Engineer: The target is the putative 6-pyruvoyl tetrahydrobiopterin synthase of Caenorhabditis elegans: MFRMPIVTMERVDSFSAAHRLHSEKLSDAENKETFGKCNNSNGHGHNYVWKVKLRGEVDPTSGMVYDLAKLKKEMSLVLDTVDHRNLDKDVEFFKTTVSTSENVAIYMFEKLKSVMSNPSVLYKVTIEETPKNIFTYKGC

The starting antibody Fv has a heavy chain (HC) and a light chain (LC), each numbered sequentially: VH: QVQLVQSGAEVKKPGASVKVSCKASGYTFSKYETHWVRQAPGQGLEWMGYIFPYLGVTKYNEKFKGKATMTSDTSASTAYMELSSLRSDDTAVYYCARNLEGSFSMAYWGQGTTVTVSS VL: DIVMTQSPSTLSASVGDRVTITCKASQSIDKYLAWYQQKPGKAPKLLISDATSLQSGVPSRFSGSGSGTEFTLTISSLQPDDFATYFCQQTYSHPFTFGQGTKLEIK

Structure prediction before any mutation:
């Protein structure tokens, strides 16, 4: 039996969000020591780049790993929860979890996984907080 | 090693609710999905949904939306599934299972919890 | 929902026989198929993931093949321990549906 080639595909999008790095598990002094300027009570923002990488066998009928129009719509569902929002105030997960870029990467991965029509091909998510601060999550 | 231990058998009347627990050990509970699968007497297996405990993200089989509620307590390494408004056709064995890393295949299973609904 | 259809529903065989169980999907599921063994009163046991990947601790007489819509589980030389019910499951898309099962009985 011949198996079709495995191909990796990637879709990139972006969103802007505000947040504060603050842990309810730490005292105010510990928060200031741990997060420094990122603990300012007024918050701050980033222009995040979100990269979604899928990996799978090419379908012999369609020639695709995944339909890009479908991926675009599914990614938009996740983006609507974070884009132009305050992560800590508007996203339920971040009300009790520190909105580090590591946790943003986990959030974006797992939310996308829950809305995709074929989540088995979701390989990894990359979040760029800045061009130099890059975070990758592959799931479990 | 990886182990999932479920709560004991339950006998309930129609209209009641039941909460089945699934205590995990031998792995980082919040890092893996906990899936729920039911098996009615003499029948096949039916996937009900999962929870990813770190985020509390759930995905339900549409058939069980409104019937099942999946939650977790990461400090206790325990997943829960509550069934509401029980009917006789909810009588089944309910399994929890942990996924294989990077897959939706279920590598580790609890022993099952028998829920019997009778009037 | 993707329908998984197993055949046969019941299979009678003798120790030493080569046994084949088939699972058909109502649409392509690529390689995303798992096989489970279940004995009476016990939880299912994962045998094979991703159509062909044998799980640790599963005897080498078990093998899986197929992709797309048709899959097979083969037991090359049936042992007494292999009399059980076998289920396939697609792990391609929600909801992750199972086949109806194949009961393998001693002849």
């Amino acid at each position: 039996m011949f198996r079709m080639p495995i191909v990796t595909m990637e879709r990139v999008d972006s969103f802007s969000a505000a947040h504060r790095l603050h842990s309810e598990k730490l005292s105010d002094a510990e928060n200031k020591e741990t997060f420094g300027k990122c603990n300012n009570s007024n918050g701050h923002g980033h222009n995040y780049v979100w990269k979604v990488k899928l990996r799978g066998e090419v379908d012999p009928t369609s020639g695709m790993v995944y339909d890009l129009a479908k991926l675009k719509k599914e990614m938009s569902l996740v983006l609507d929860t974070v884009d132009h929002r305050n992560l800590d105030k508007d996203v339920e997960f971040f009300k009790t979890t520190v909105s580090t870029s590591e946790n943003v990467a986990i959030y974006m991965f797992e939310k996308l996984k829950s809305v995709m029509s074929n989540p088995s091909v979701l390989y990894k998510v990359t979040i760029e907080e800045t061009p130099k601060n890059i975070f990758t999550y592959k799931g479990c | 090693q990886v182990q999932l231990v479920q709560s004991g058998a339950e006998v309930k009347k129609p209209g009641a609710s039941v909460k089945v627990s699934c205590k995990a050990s031998g792995y980082t509970f919040s890092k893996y999905e906990t899936h729920w699968v039911r098996q009615a007497p003499g029948q096949g297996l039916e996937w009900m949904g999962y929870i990813f405990p770190y985020l509390g993200v759930t995905k339900y089989n549409e058939k069980f939306k409104g019937k099942a509620t999946m939650t977790s307590d990461t400090s206790a390494s325990t997943a829960y599934m509550e069934l509401s408004s029980l009917r006789s056709d909810d009588t089944a064995v309910y399994y929890c299972a942990r996924n294989l890393e990077g897959s939706f295949s279920m590598a580790y299973w609890g022993q099952g919890t028998t829920v019997t609904v009778s009037s | 929902d993707i329908v998984m259809t197993q055949s046969p529903s019941t299979l009678s065989a003798s120790v030493g026989d080569r046994v084949t169980i088939t699972c058909k999907a109502s649409q392509s599921i690529d390689k995303y198929l798992a096989w489970y063994q279940q004995k009476p009163g016990k939880a299912p046991k994962l045998l094979i993931s991703d159509a062909t990947s044998l799980q640790s601790g599963v005897p080498s007489r078990f093998s899986g093949s197929g992709s797309g819509t048709e899959f097979t589980l083969t037991i090359s030389s049936l042992q007494p321990d292999d009399f059980a019910t076998y289920f396939c499951q697609q792990t391609y898309s929600h909801p992750f549906t199972f086949g109806q099962g194949t009961k393998l009985e001693i002849k």

Analyst: All structures and effects discussed here are model predictions, untested by experiment.

Engineer: What does LC Tyr92Thr do in CDR-L3?

Analyst: The mutant ranks worse than the starting design. LC Tyr92 lies against target Asn118 and hydrogen-bonds to it, whereas the threonine mutant cannot be placed reliably on the target. Losing those contacts may matter in this setting, but the new structure is too uncertain to show it. The starting design remains the parent sequence.

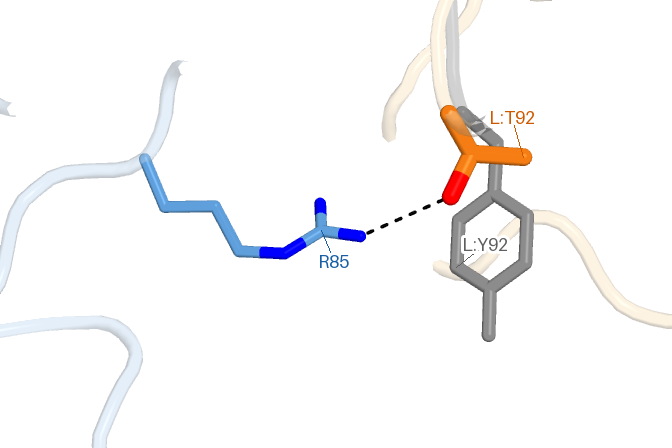
LC Tyr92Thr with the old binder overlaid on the new pose, showing the old side chain in gray, the new one in orange and target Arg85 in blue. In every panel, a dashed line is a polar contact in that particular model; the text goes by what most predictions agree on, which may be fewer bonds.

Engineer: And HC Tyr54Trp, in CDR-H2?

Analyst: It is predicted to bind worse. The tyrosine rests against target Phe93, Asn103 and Ile106, with a hydrogen bond to Asn103. Tryptophan gives no dependable pose. Its larger ring, which lacks the hydroxyl, may fit this helical patch poorly, and tyrosine stays.

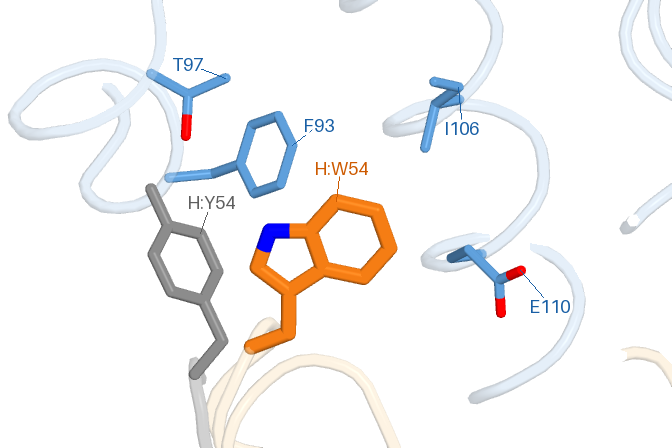
HC Tyr54Trp with the old binder overlaid on the new pose, beside target Phe93, Thr97, Ile106 and Glu110.

Engineer: How does HC Lys31His fare in CDR-H1?

Analyst: It ranks about the same. Lysine sits against target Cys140, which histidine only grazes. Elsewhere, HC Tyr32, HC Phe104 and LC Thr52 pick up contacts with target Cys140, Ser120 and Met1 respectively, while HC Lys59 loses its hydrogen bond to the backbone of target Ser114. These shifts may cancel out, and the change is not kept.

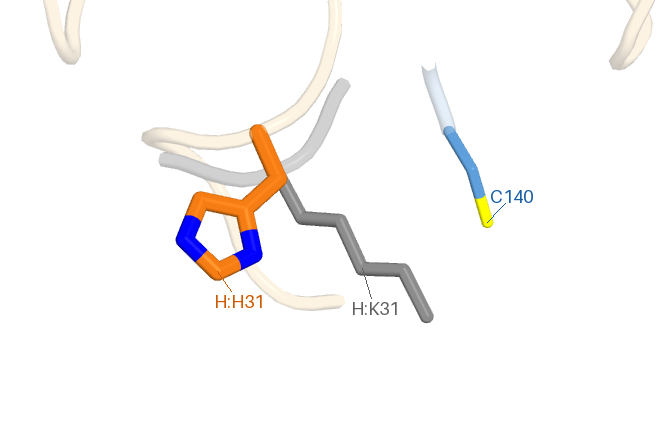
HC Lys31His beside target Cys140.

Engineer: What about HC Val57Ile, in CDR-H2?

Analyst: The modelled interface improves. Valine touches target Lys111, and isoleucine keeps that contact while also reaching Glu110. Even charged residues have hydrocarbon stems, so the extra carbon probably covers more of this helix surface while preserving the branched shape. HC Ile57 joins the parent sequence.

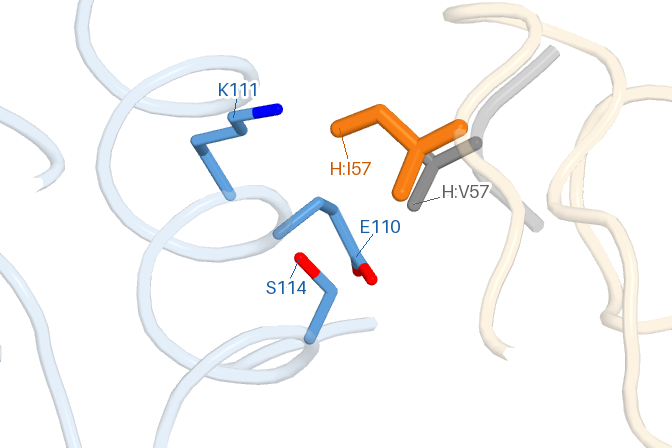
HC Val57Ile with target Glu110, Lys111 and Ser114.

Engineer: What happens with LC Tyr92Gln and LC Ser93Thr together?

Analyst: The pair is computed to be strongly unfavorable. In the parent sequence both CDR-L3 residues touch target Asn118, and LC Tyr92 hydrogen-bonds to it and, through its own backbone, to target Ser120. The mutant has no trustworthy pose. The loop's fit may be disturbed, but neither change can be blamed alone, and both are dropped.

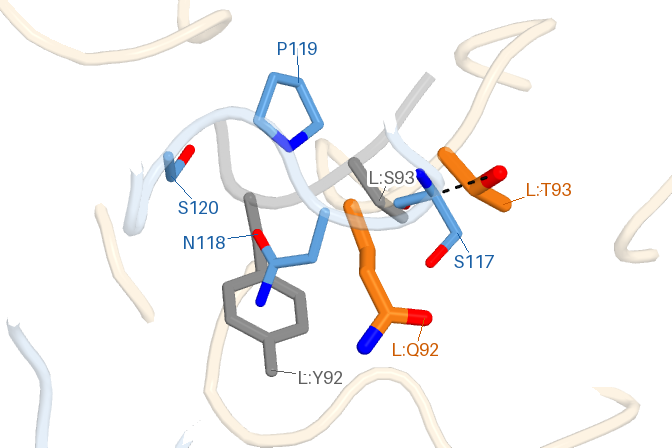
LC Tyr92Gln and LC Ser93Thr with target Ser117, Asn118, Pro119 and Ser120.

Engineer: What does LC Asp30Asn do in CDR-L1?

Analyst: The modelled interaction gets weaker. Aspartate lies against target Glu57, close to its like charge, but also hydrogen-bonds to its backbone. Asparagine removes the repulsion yet only brushes target Glu57 and Asp59.

Contacts shift elsewhere too. HC Phe52 gains target Ile106, for example, while HC Tyr54 loses target Phe93 and LC His94 loses a hydrogen bond to the backbone of target Met116. The losses may outweigh the electrostatic relief, and the parent sequence stands.

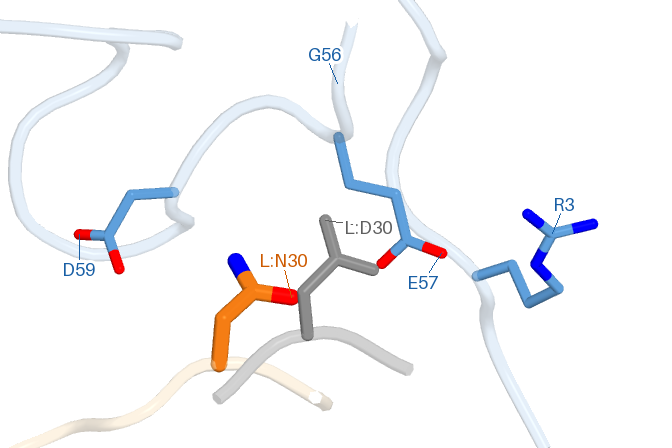
LC Asp30Asn with target Arg3, Gly56, Glu57 and Asp59.

Engineer: And HC Glu33His combined with LC Asp30Ser?

Analyst: This mutant is predicted to bind far better. HC Glu33, in CDR-H1, forms a salt bridge with target Lys113 but sits near the negative charge of target Glu110. Histidine hydrogen-bonds to Glu110 and still lies against Lys113. LC Ser30 gives up the aspartate's hydrogen bond and its charge, keeping only slight contact with target Glu57. Meanwhile HC Lys31 and HC Tyr32 gain contact with target Cys140, and HC Phe52 with target Ile106.

Turning a repulsion into a hydrogen bond is a plausible source of the gain, although neither change is tested alone. Both enter the parent sequence.

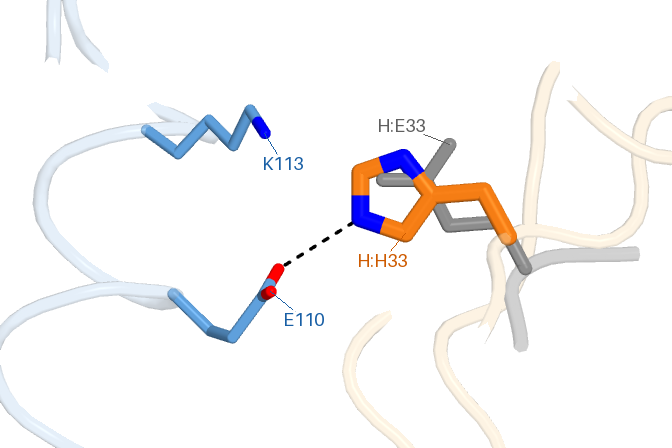
HC Glu33His with target Glu110 and Lys113.

Engineer: How about LC His94Ser, in CDR-L3?

Analyst: It ranks better and is carried forward. Histidine touches target Ser114 and Pro119, while serine makes no lasting contact with the target. The contacts do not explain the gain, though a smaller residue might let the loop settle more easily.

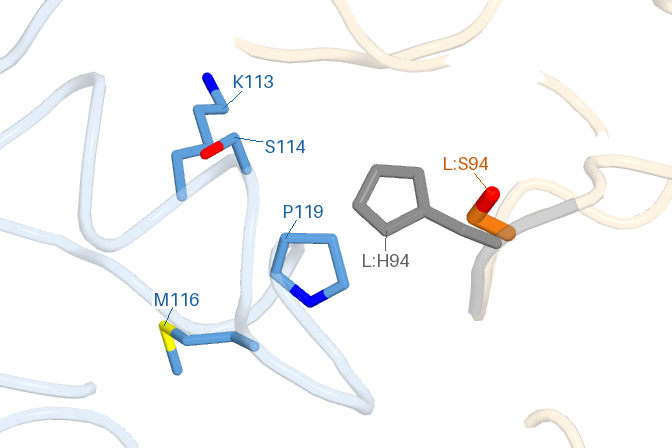
LC His94Ser with target Lys113, Ser114, Met116 and Pro119.

Engineer: What comes of HC His33Gln?

Analyst: The modelled interface deteriorates sharply. Histidine offers a hydrogen bond to target Glu110 and contact with Lys113, while glutamine leaves the binder's placement uncertain. Glutamine can also donate hydrogen bonds and has no negative charge, so the ring's shape or rigidity probably matters as well. Histidine stays.

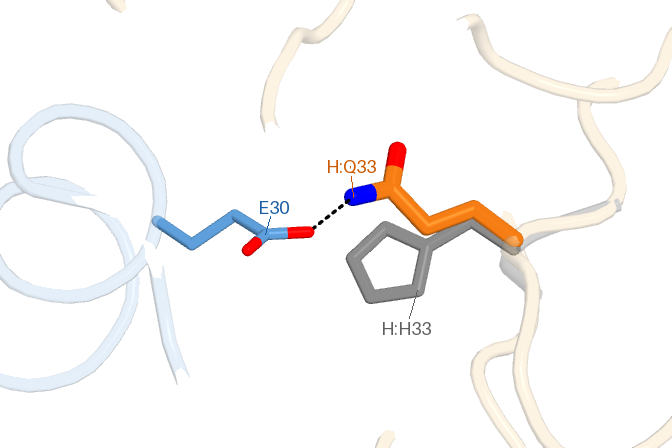
HC His33Gln with the old binder overlaid on the new pose, showing target Glu30.

Engineer: What about HC Phe104Arg with LC Ser28Tyr?

Analyst: Together they rank far worse. HC Phe104, in CDR-H3, rests on target Lys113 and Pro119, whereas LC Ser28, in CDR-L1, has no stable target contact. No reliable pose emerges for the mutant. Arginine would replace an aromatic surface with a positive charge beside a lysine, a likely penalty, but the new tyrosine could also contribute. Neither is kept.

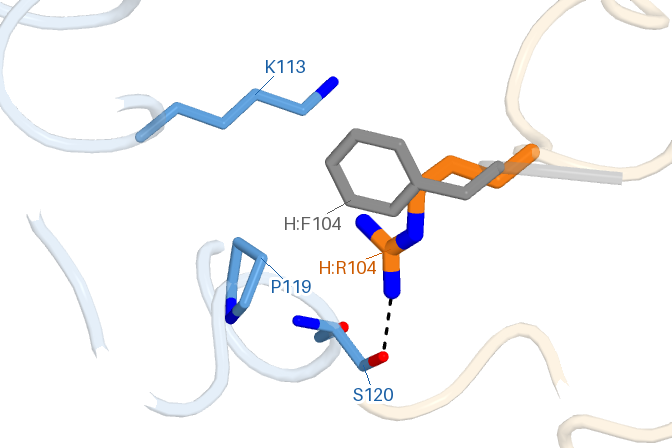
HC Phe104Arg with target Lys113, Pro119 and Ser120.

Engineer: And LC Asp50Trp paired with LC Tyr92Thr?

Analyst: Predicted binding is essentially unchanged, so the parent sequence stays. Neither residue at LC position 50, in CDR-L2, holds a contact with the target. LC Tyr92 by now simply rests against target Asn118. Threonine hydrogen-bonds to Asn118 and, through its backbone, to target Ser120, while LC Ser30 and LC Lys31 gain contact with target Glu57.

The same threonine change is unfavorable in the starting design, so its effect seems to depend on the surrounding sequence, whether the accumulated changes or the accompanying tryptophan.

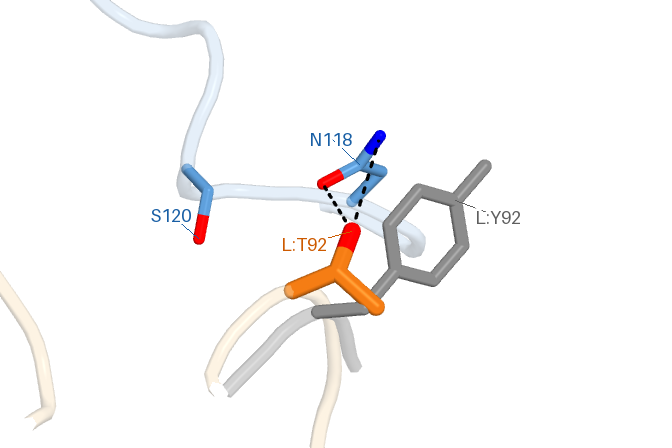
LC Tyr92Thr with target Asn118 and Ser120.

Engineer: What does HC Tyr32Ile do in CDR-H1?

Analyst: The modelled interaction gets much weaker. Tyrosine lies against Cys140, the target's last residue, while isoleucine finds no consistent partner. HC Asn99 also loses its hydrogen bond to the Cys140 backbone, and HC Phe52 loses target Ile106. New CDR-L1 contacts with target Glu57 and Asp59 apparently fail to compensate. The aromatic ring may help position the neighboring loops, and it is retained.

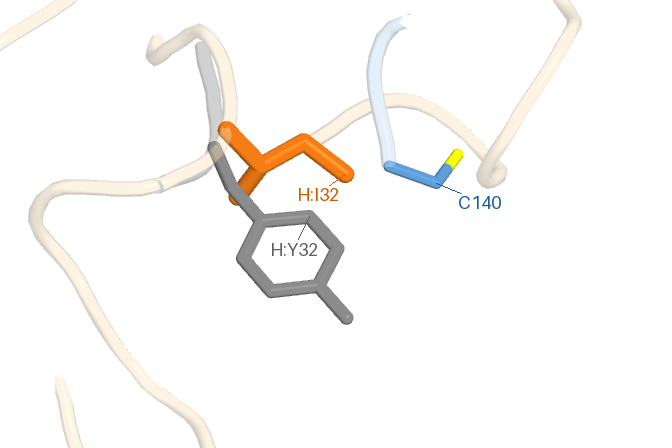
HC Tyr32Ile with target Cys140.

Engineer: How does HC Tyr54His fare?

Analyst: It is computed to be slightly unfavorable. Histidine preserves the hydrogen bond to target Asn103 and the contact with Ile106, but no longer reaches Phe93. HC Ile57 picks up Phe93, while HC Leu55 loses target Glu110. Taken with the tryptophan result, this suggests that tyrosine has the size to span the patch while still hydrogen-bonding. The parent sequence is unchanged.

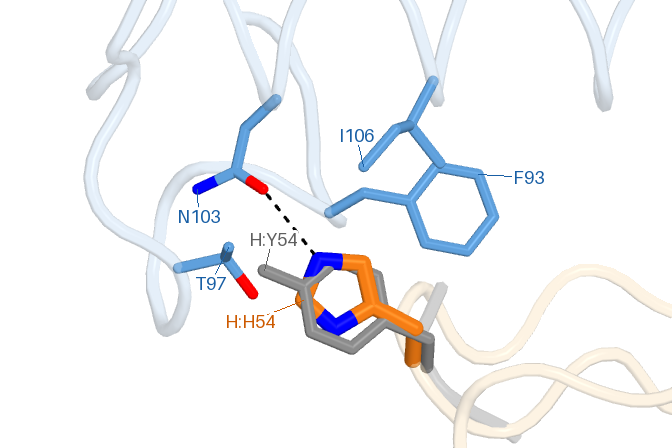
HC Tyr54His with target Phe93, Thr97, Asn103 and Ile106.

Engineer: What about LC Ala51Val with LC Tyr92Leu?

Analyst: The mutant ranks about level with the parent sequence and is not adopted. LC position 51, in CDR-L2, has no persistent target contact with either residue, and leucine rests on target Asn118 as tyrosine does. HC Glu101 loses target Cys140, while HC Phe104 gains target Ser120 and CDR-L1 gains contacts with target Glu57. An aromatic ring at LC position 92 appears dispensable in this setting.

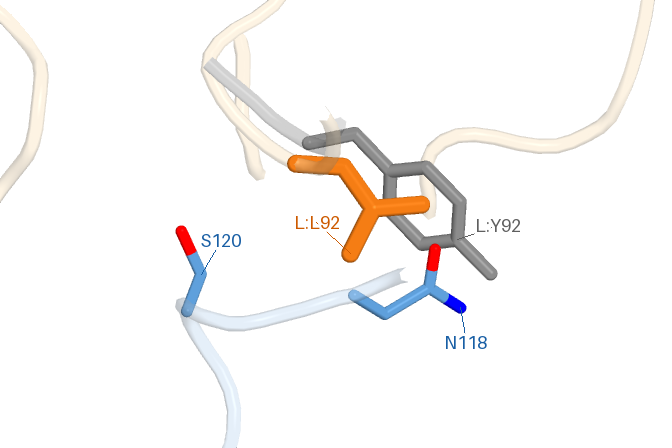
LC Tyr92Leu with target Asn118 and Ser120.

Engineer: Which design is best overall?

Analyst: The one carrying HC Glu33His, HC Val57Ile, LC Asp30Ser and LC His94Ser. It ranks far better than the start, and its interface is predicted with confidence. Its sequence is: VH: QVQLVQSGAEVKKPGASVKVSCKASGYTFSKYHTHWVRQAPGQGLEWMGYIFPYLGITKYNEKFKGKATMTSDTSASTAYMELSSLRSDDTAVYYCARNLEGSFSMAYWGQGTTVTVSS VL: DIVMTQSPSTLSASVGDRVTITCKASQSISKYLAWYQQKPGKAPKLLISDATSLQSGVPSRFSGSGSGTEFTLTISSLQPDDFATYFCQQTYSSPFTFGQGTKLEIK

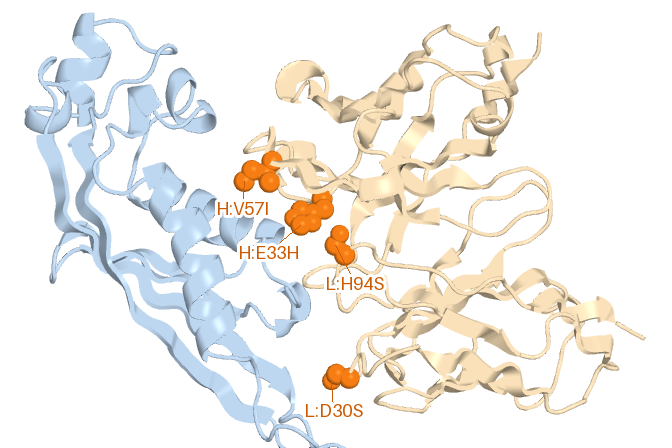
The whole final complex, with the target in pale blue, the binder in pale orange and the side chains that differ from the start as orange spheres.

Engineer: What does this target want from a binder?

Analyst: The predictions favor aromatic and aliphatic side chains over the target's helical surface, from Phe93 and Ile106 to Lys111. HC Phe52, Tyr54, Leu55 and Ile57 supply them, with Tyr54 also hydrogen-bonding to target Asn103. Beside the opposite charges of target Glu110 and Lys113, histidine is the favored residue among those tried at HC position 33.

On the target's loops, the models favor HC Tyr32 against Cys140, supported by a hydrogen bond from HC Asn99, and keep HC Phe104 against Pro119. LC Tyr32, Thr91 and Tyr92 cover target Asn118, Ser120 and Val121. A small serine suits LC position 94, while serine at LC position 30 is supported only as part of a pair.

The predictions argue against glutamine at HC position 33, isoleucine at HC position 32, tryptophan at HC position 54, asparagine at LC position 30 and, less certainly, arginine at HC position 104. LC position 92 accepts smaller residues in some sequence contexts, but none tried brings a predicted gain.